# A nanobody against a helix and strand surface of a DUF5753 protein

A valine sits among acidic residues on a helix of the target, a DUF5753 domain-containing protein from Actinomadura. With nearby leucines and a methionine, it forms a hydrophobic surface that continues onto adjacent strands.

Target: MSAATKTATAKTCPAWCAGDHADSADYRHHQGRGITPTFGLYASISWSEPLTATARAMDAGPKVFFKVGDGSLSLTAQQATDLAEVMEELERDDAAGLLRDMVARIERAS

Starting nanobody: DVQLVESGGGLVQPGGSLRLSCAASESIAGIFLMAWYRQGPGEQRELVAVIADDGQTLYADSVKGRFTISRDNAKNMVYLLMSNLRPEDTAVYYCNRPFHEPWGQGTQVTVSS

Computed backbone of the complex, before any changes:
């Protein structure tokens, strides 16, 4: 029976990864630090890195978890970019900036 | 690309209500964001409301609490319920994916006493 104890130091971690992983047979789960620039906004990045060929076929890449007010969304990098543009049009530059920051972190690690 | 046909506009008095409809020529079920825009006389087109494929909504501050966007993916329809209308809501209203062309003809909303 495996223990859930981790001191993760992997050279293959995305730069945004906080270093703690929860692994399964098929996936290594990366989680970045959540960012809350102001009340009512939150984002973090996660990625279920595939460890098998079957899992790699299903890989959608890193996701941005994004909360604004009462709503939350799990976004691809492209969806986060699209939403940031919408937030700019709605004059919510704080939300747009958070989304663009998350996308930039994903893109730097790829 | 997707053809979009807006309808439901008209002349209404201040404080009145209208429901706009947008019929899409293709499935919208796989489209992440659908939106309503409006363009007043001599103005640039501006974003009014957005709805994601999971039903989450976002609104311009000028319409929050008065307008409700919704979508029916099974019917390929997007709606805008407008309440407590004001003269400054007078515009041609357009439905589209954000930042996509082409635009439909739009539907005119005129709020006047």
């Amino acid at each position: 029976m495996s223990a859930a104890t981790k001191t993760a130091t992997a050279k293959t971690c995305p730069a945004w990864c906080a270093g703690d992983h929860a692994d399964s047979a098929d996936y290594r789960h990366h989680q970045g630090r959540g960012i809350t620039p102001t009340f009512g906004l939150y984002a973090s990045i996660s990625w279920s890195e595939p460890l098998t060929a079957t899992a790699r076929a299903m890989d959608a890449g890193p996701k941005v978890f994004f909360k604004v007010g009462d709503g939350s969304l799990s976004l691809t990098a492209q969806q986060a970019t699209d939403l940031a543009e919408v937030m700019e049009e709605l004059e919510r530059d704080d939300a747009a900036g958070l989304l663009r920051d998350m996308v930039a972190r994903i893109e730097r690690a790829s | 690309d997707v053809q979009l046909v807006e309808s439901g506009g008209g002349l209404v008095q201040p404080g009145g209500s209208l429901r706009l409809s947008c019929a899409a020529s293709e499935s919208i079920a796989g489209i992440f964001l659908m939106a309503w825009y409006r363009q007043g006389p001599g103005e640039q087109r501006e974003l009014v409301a957005v709805i994601a494929d999971d039903g989450q909504t976002l609104y311009a501050d000028s319409v929050k609490g008065r307008f409700t966007i919704s979508r029916d993916n099974a019917k390929n329809m997007v709606y805008l319920l407008m309440s407590n209308l004001r003269p400054e809501d007078t515009a041609v209203y357009y439905c589209n994916r954000p930042f996509h062309e082409p635009w439909g003809q739009g539907t005119q909303v005129t709020v006047s006493s």

That valine, target V86, lies against binder V50 and P98. Numbering runs sequentially along each chain, without an antibody scheme. All structures and outcomes here come from comparing computed models, and none is measured. Each mutant is made from the best design so far, called the parent.

## CDR1 and the start of the helix

F32->E replaces a binder ring that rests on target L75 and Q79. Against the parent, it is predicted to leave a far poorer binder. No reliable placement emerges, plausibly because a charge suits this partly nonpolar contact badly.

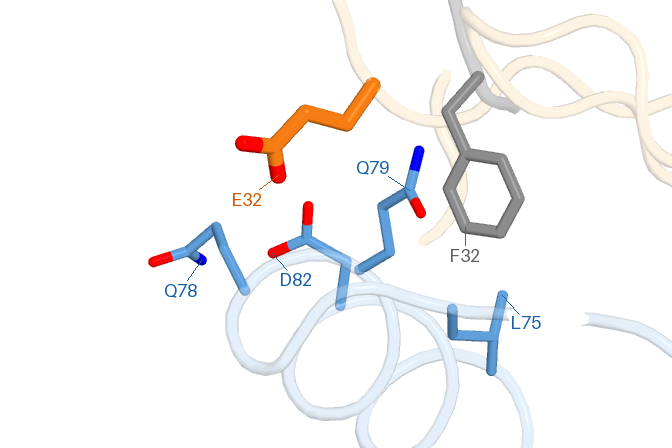
F32->E is shown with the old side chain gray, the new one orange, and target L75, Q78, Q79 and D82 blue. These views use one predicted model apiece and draw its polar contacts as dashes; only those that persist from model to model count as bonds in the text.

F32->L offers the same two target residues an aliphatic side chain. This mutant is expected to bind far less avidly than the parent. Its position is uncertain, and hydrophobicity alone seems unable to replace the ring.

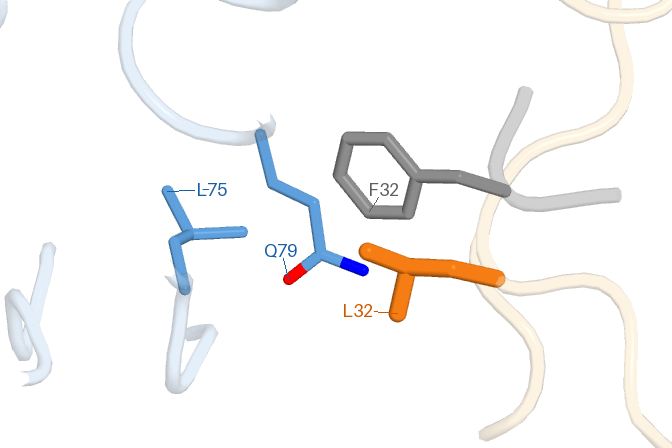
F32->L appears beside target L75 and Q79.

L33->V shortens a binder residue that only grazes target D82 and V86. The predicted interaction suffers greatly, with no dependable binding geometry. Such light contacts do not explain so large a loss.

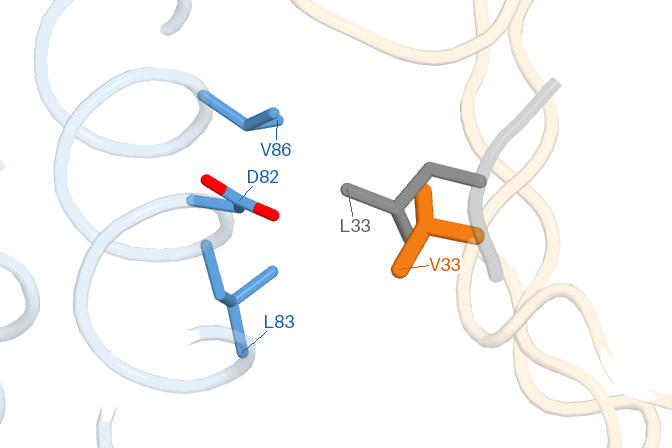
L33->V appears with target D82, L83 and V86.

## CDR2 along the helix

Y59->W enlarges a binder ring that just reaches target L90. Binding is predicted to stay about the same, and the parent is kept. Tryptophan brushes target L90 and R92, apparently too lightly to matter.

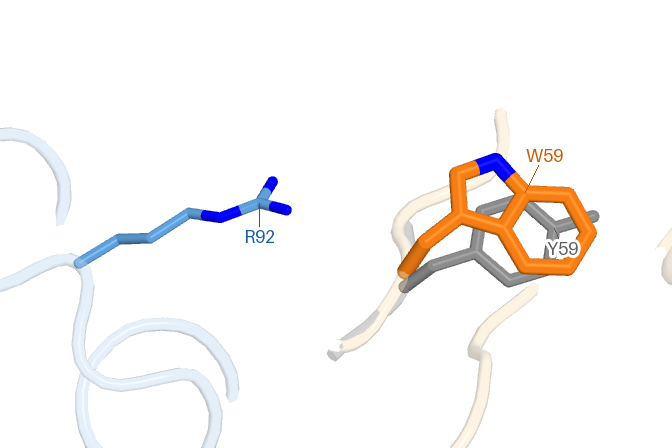
Y59->W is drawn near target R92.

V50->T puts a hydroxyl on a binder side chain seated against target V86. The mutant is predicted to bind less avidly than the parent. It has no settled placement, perhaps because burying the hydroxyl costs hydration without supplying a partner.

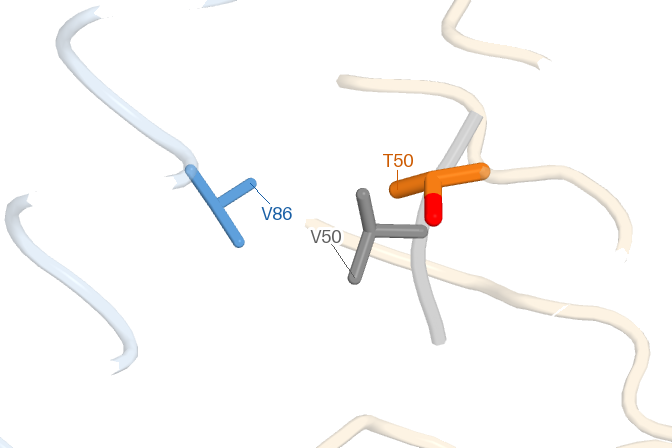
V50->T is shown with target V86.

L58->A trims the binder leucine that lies on target M87. The modelled interaction suffers, and the docking becomes uncertain. Alanine is probably too short to reach the methionine.

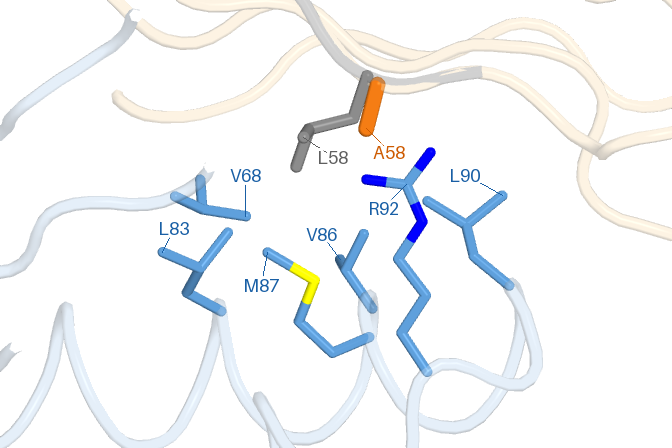
L58->A is overlaid on the parent's pose, with target residues including V86, M87 and L90.

Y59->R introduces a positive charge where the binder skims target L90. Against the parent, it is predicted to give a poorer binder, with no clear orientation. Since tryptophan is tolerated, an aromatic ring may support the nanobody's own structure here.

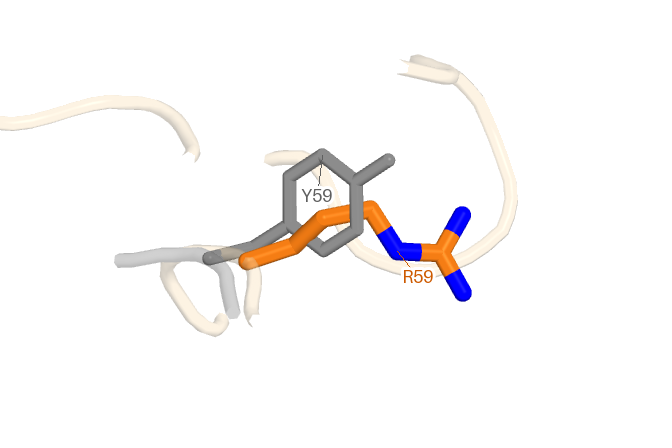
Y59->R is shown with no target residue close enough to draw.

## CDR1 beside the strand

F32->Q puts a neutral amide in place of the ring on target L75 and Q79. This mutant is expected to bind less avidly than the parent. It cannot be placed reliably, and a flexible polar chain presumably lacks the ring's packing surface.

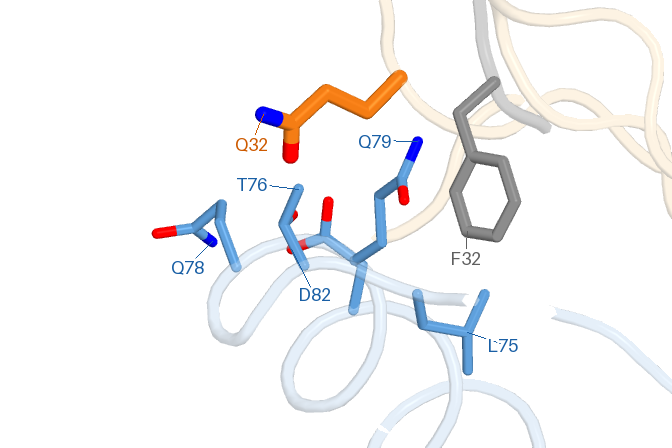
F32->Q appears with target L75, T76, Q78, Q79 and D82.

F32->W brings a larger aromatic to that same contact. The predicted interaction suffers, again without a trustworthy arrangement. Taken together, the replacements suggest that this spot fits phenylalanine's particular size and shape.

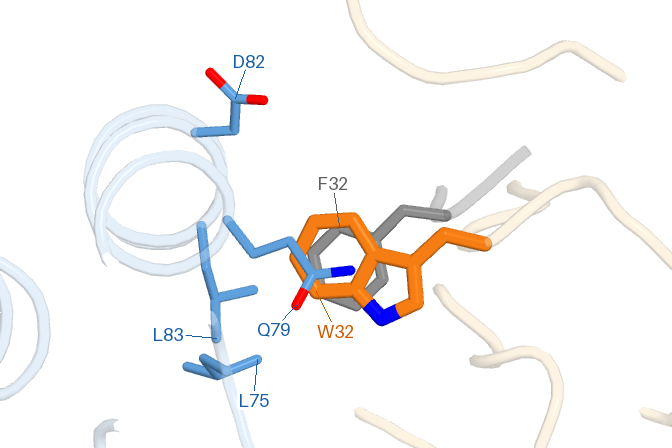
F32->W appears with target L75, Q79, D82 and L83.

## CDR2 across strand and helix

D54->Y replaces a binder aspartate in faint contact with target S72 and L73. A poorer binder than the parent is predicted, and its placement is unresolved. The ring may crowd the strand, or the loop may need aspartate to turn.

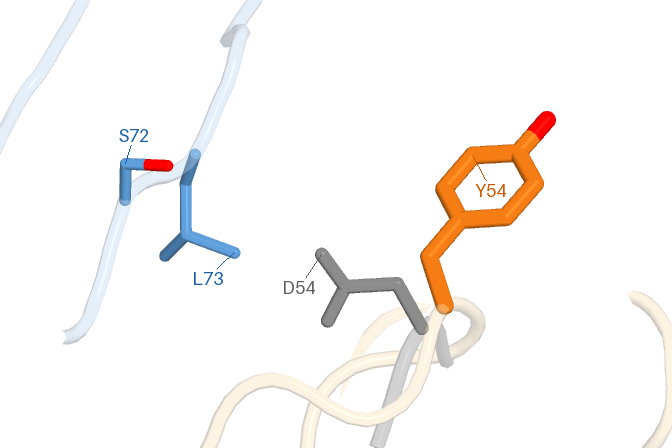
D54->Y is drawn beside target S72 and L73.

L58->H exchanges the leucine on target M87 for a polar ring. The mutant is predicted to bind less avidly than the parent. No convincing pose appears, possibly because histidine matches this nonpolar patch poorly.

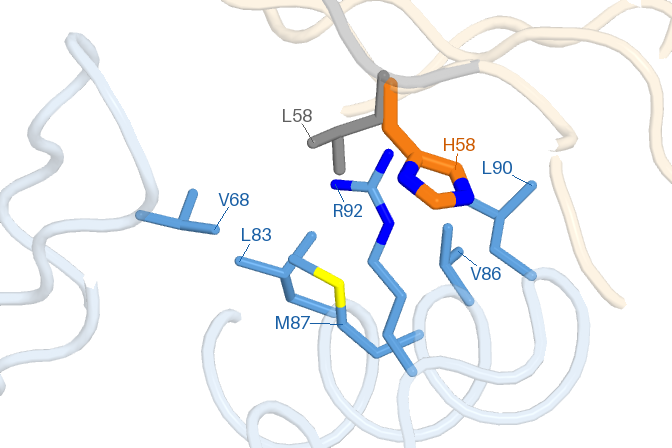
L58->H is overlaid on the parent's pose, with target residues including L83, M87 and L90.

D54->W places the bulkiest side chain where aspartate grazes target S72 and L73. The computed interaction suffers, and the geometry is uncertain. As with tyrosine, either added bulk or loss of aspartate could be responsible.

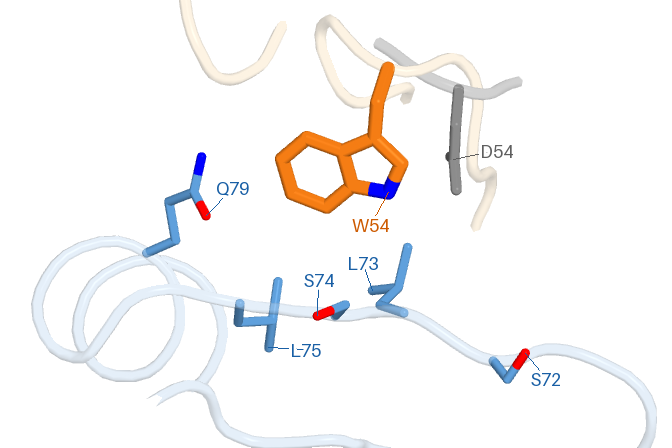
D54->W appears with target S72, L73, S74, L75 and Q79.

L58->Y substitutes a larger ring for the leucine against target M87. Predicted binding is essentially unchanged, so the parent stays. The nanobody adopts another pose, with its Y58 on target V86 and E89, where new packing may offset what is lost.

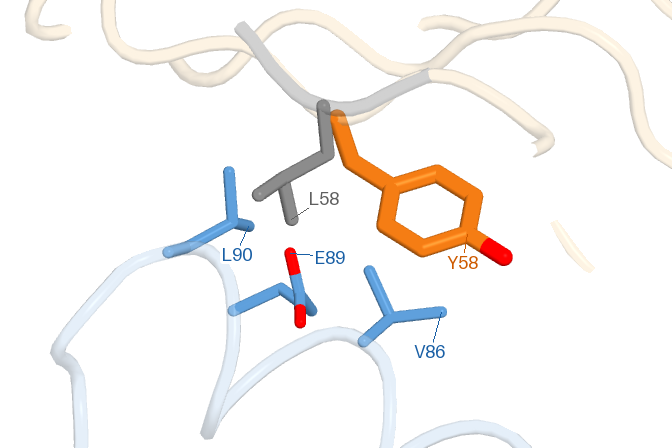
L58->Y is shown with target V86, E89 and L90, the parent overlaid on the mutant's pose.

## CDR3 and the helix glutamates

F99->Y adds a hydroxyl to the binder ring lying against target E85 and E89. The mutant is predicted to bind more avidly and becomes the parent. Binder Y99 still packs against target E85 and now hydrogen bonds to its backbone, which probably anchors the ring on this polar stretch.

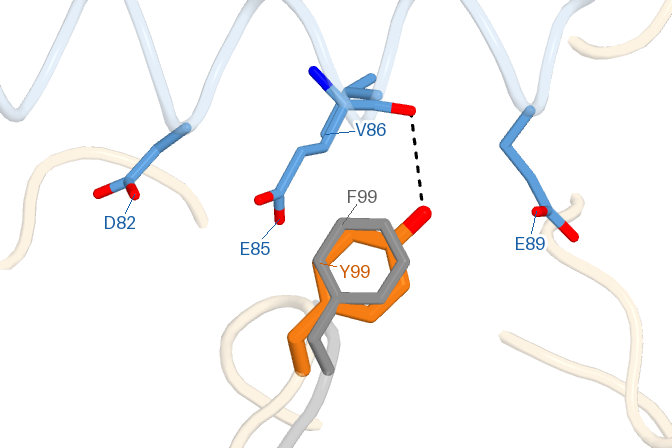
F99->Y appears with target D82, E85, V86 and E89.

## CDR2 and the hydrophobic patch

A52->T enlarges a binder residue that scarcely reaches target L73. The predicted interaction benefits greatly, and the change is carried forward. Threonine packs against that leucine, suggesting that its branched side chain fills a gap.

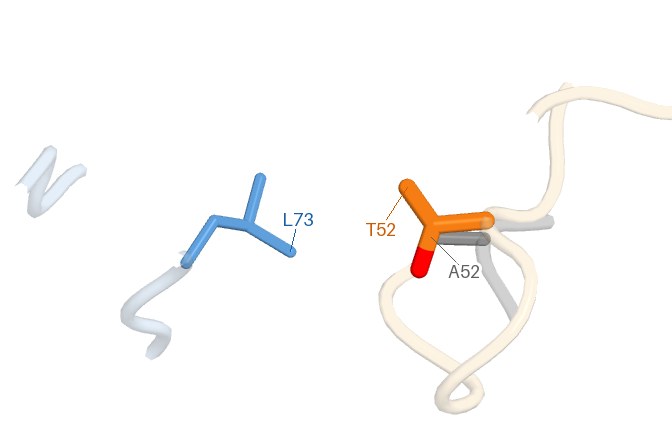
A52->T is drawn beside target L73.

L58->G removes a side chain that, in this parent, contacts both target M87 and L90. It is predicted to leave a far poorer binder, with no reliable pose. Lost packing and a looser backbone could both contribute.

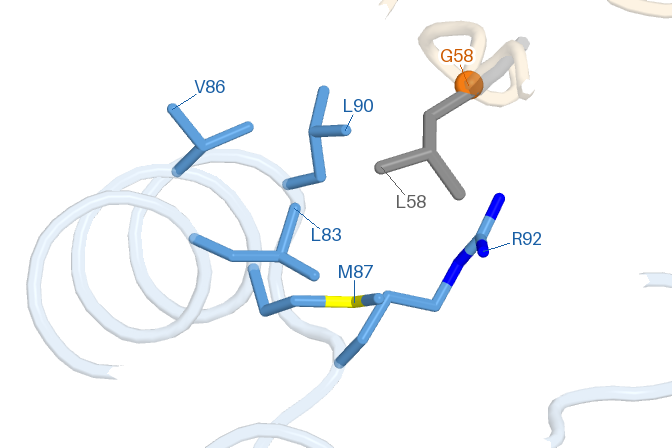
L58->G is overlaid on the parent's pose, with target L83, V86, M87, L90 and R92.

L58->H returns on the current parent, replacing the leucine on target M87 and L90. The mutant is expected to bind far less avidly. It docks differently, with histidine against target V86, E89 and L90, apparently a poor trade for leucine's nonpolar fit.

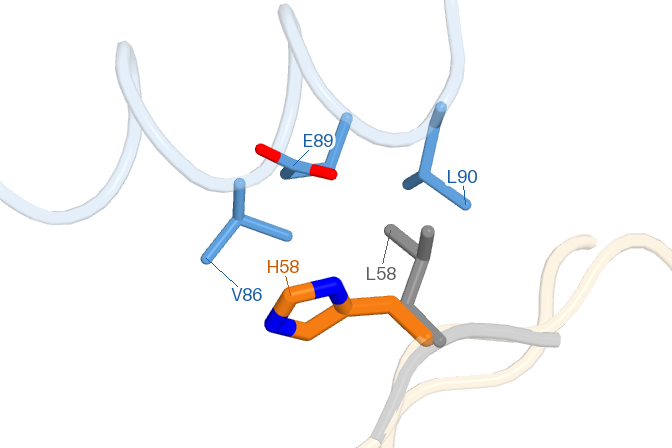
L58->H is shown with target V86, E89 and L90, the parent overlaid on the mutant's pose.

Q56->F replaces a binder amide resting on target G71 and L73. The modelled interaction benefits, and the change is kept. Phenylalanine retains both contacts and reaches target V68, probably suiting these nonpolar residues better. Elsewhere, binder L33 and L47 now pack against target V86, and binder D61 gains a salt bridge to target R92, while binder T52 loses its packing on target L73. The gain may therefore partly reflect a wider resettling.

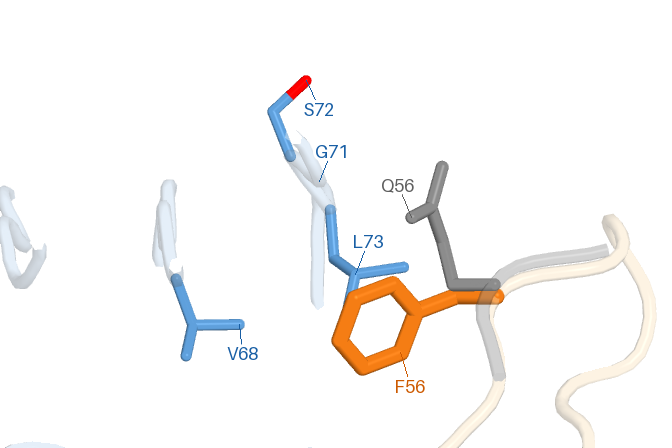
Q56->F appears with target V68, G71, S72 and L73.

## The whole interface

The best design combines F99->Y, A52->T and Q56->F. It is predicted to bind far better than the starting nanobody, and its interface is modelled with confidence.

Final nanobody: DVQLVESGGGLVQPGGSLRLSCAASESIAGIFLMAWYRQGPGEQRELVAVITDDGFTLYADSVKGRFTISRDNAKNMVYLLMSNLRPEDTAVYYCNRPYHEPWGQGTQVTVSS

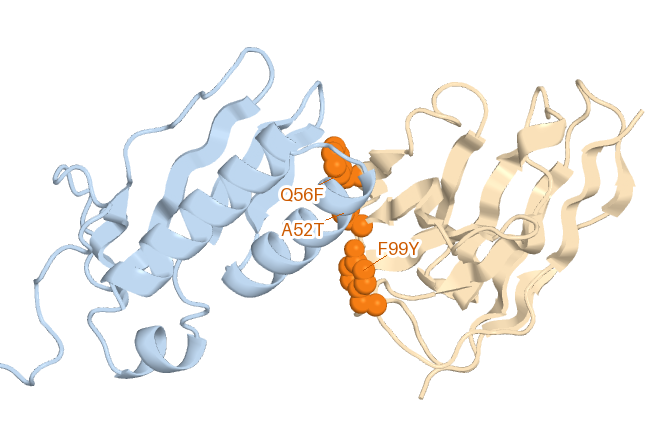
The final complex shows the target in pale blue and the binder in pale orange, with side chains that differ from the start as orange spheres.

The predictions favor nonpolar cover for the helix: binder L33, L47, V50 and P98 around target V86, and binder L58 on target M87 and L90. Toward the strands they favor two phenylalanines, binder F32 on target L75 and Q79, and binder F56 on target V68, G71 and L73. Threonine is preferred to alanine at binder position 52, although its packing does not persist in the final model.

Polar contacts border this core. Binder Y99 hydrogen bonds to target E89 and the backbone of target E85, while target R92 engages binder D61 and the backbone of binder Y59.

On the binder, the predictions argue against replacing F32, shortening L33, making V50 polar, putting large aromatics at 54 or arginine at 59, and using a tiny residue or histidine at 58. Tyrosine at 58 and tryptophan at 59 are tolerated without predicted gain.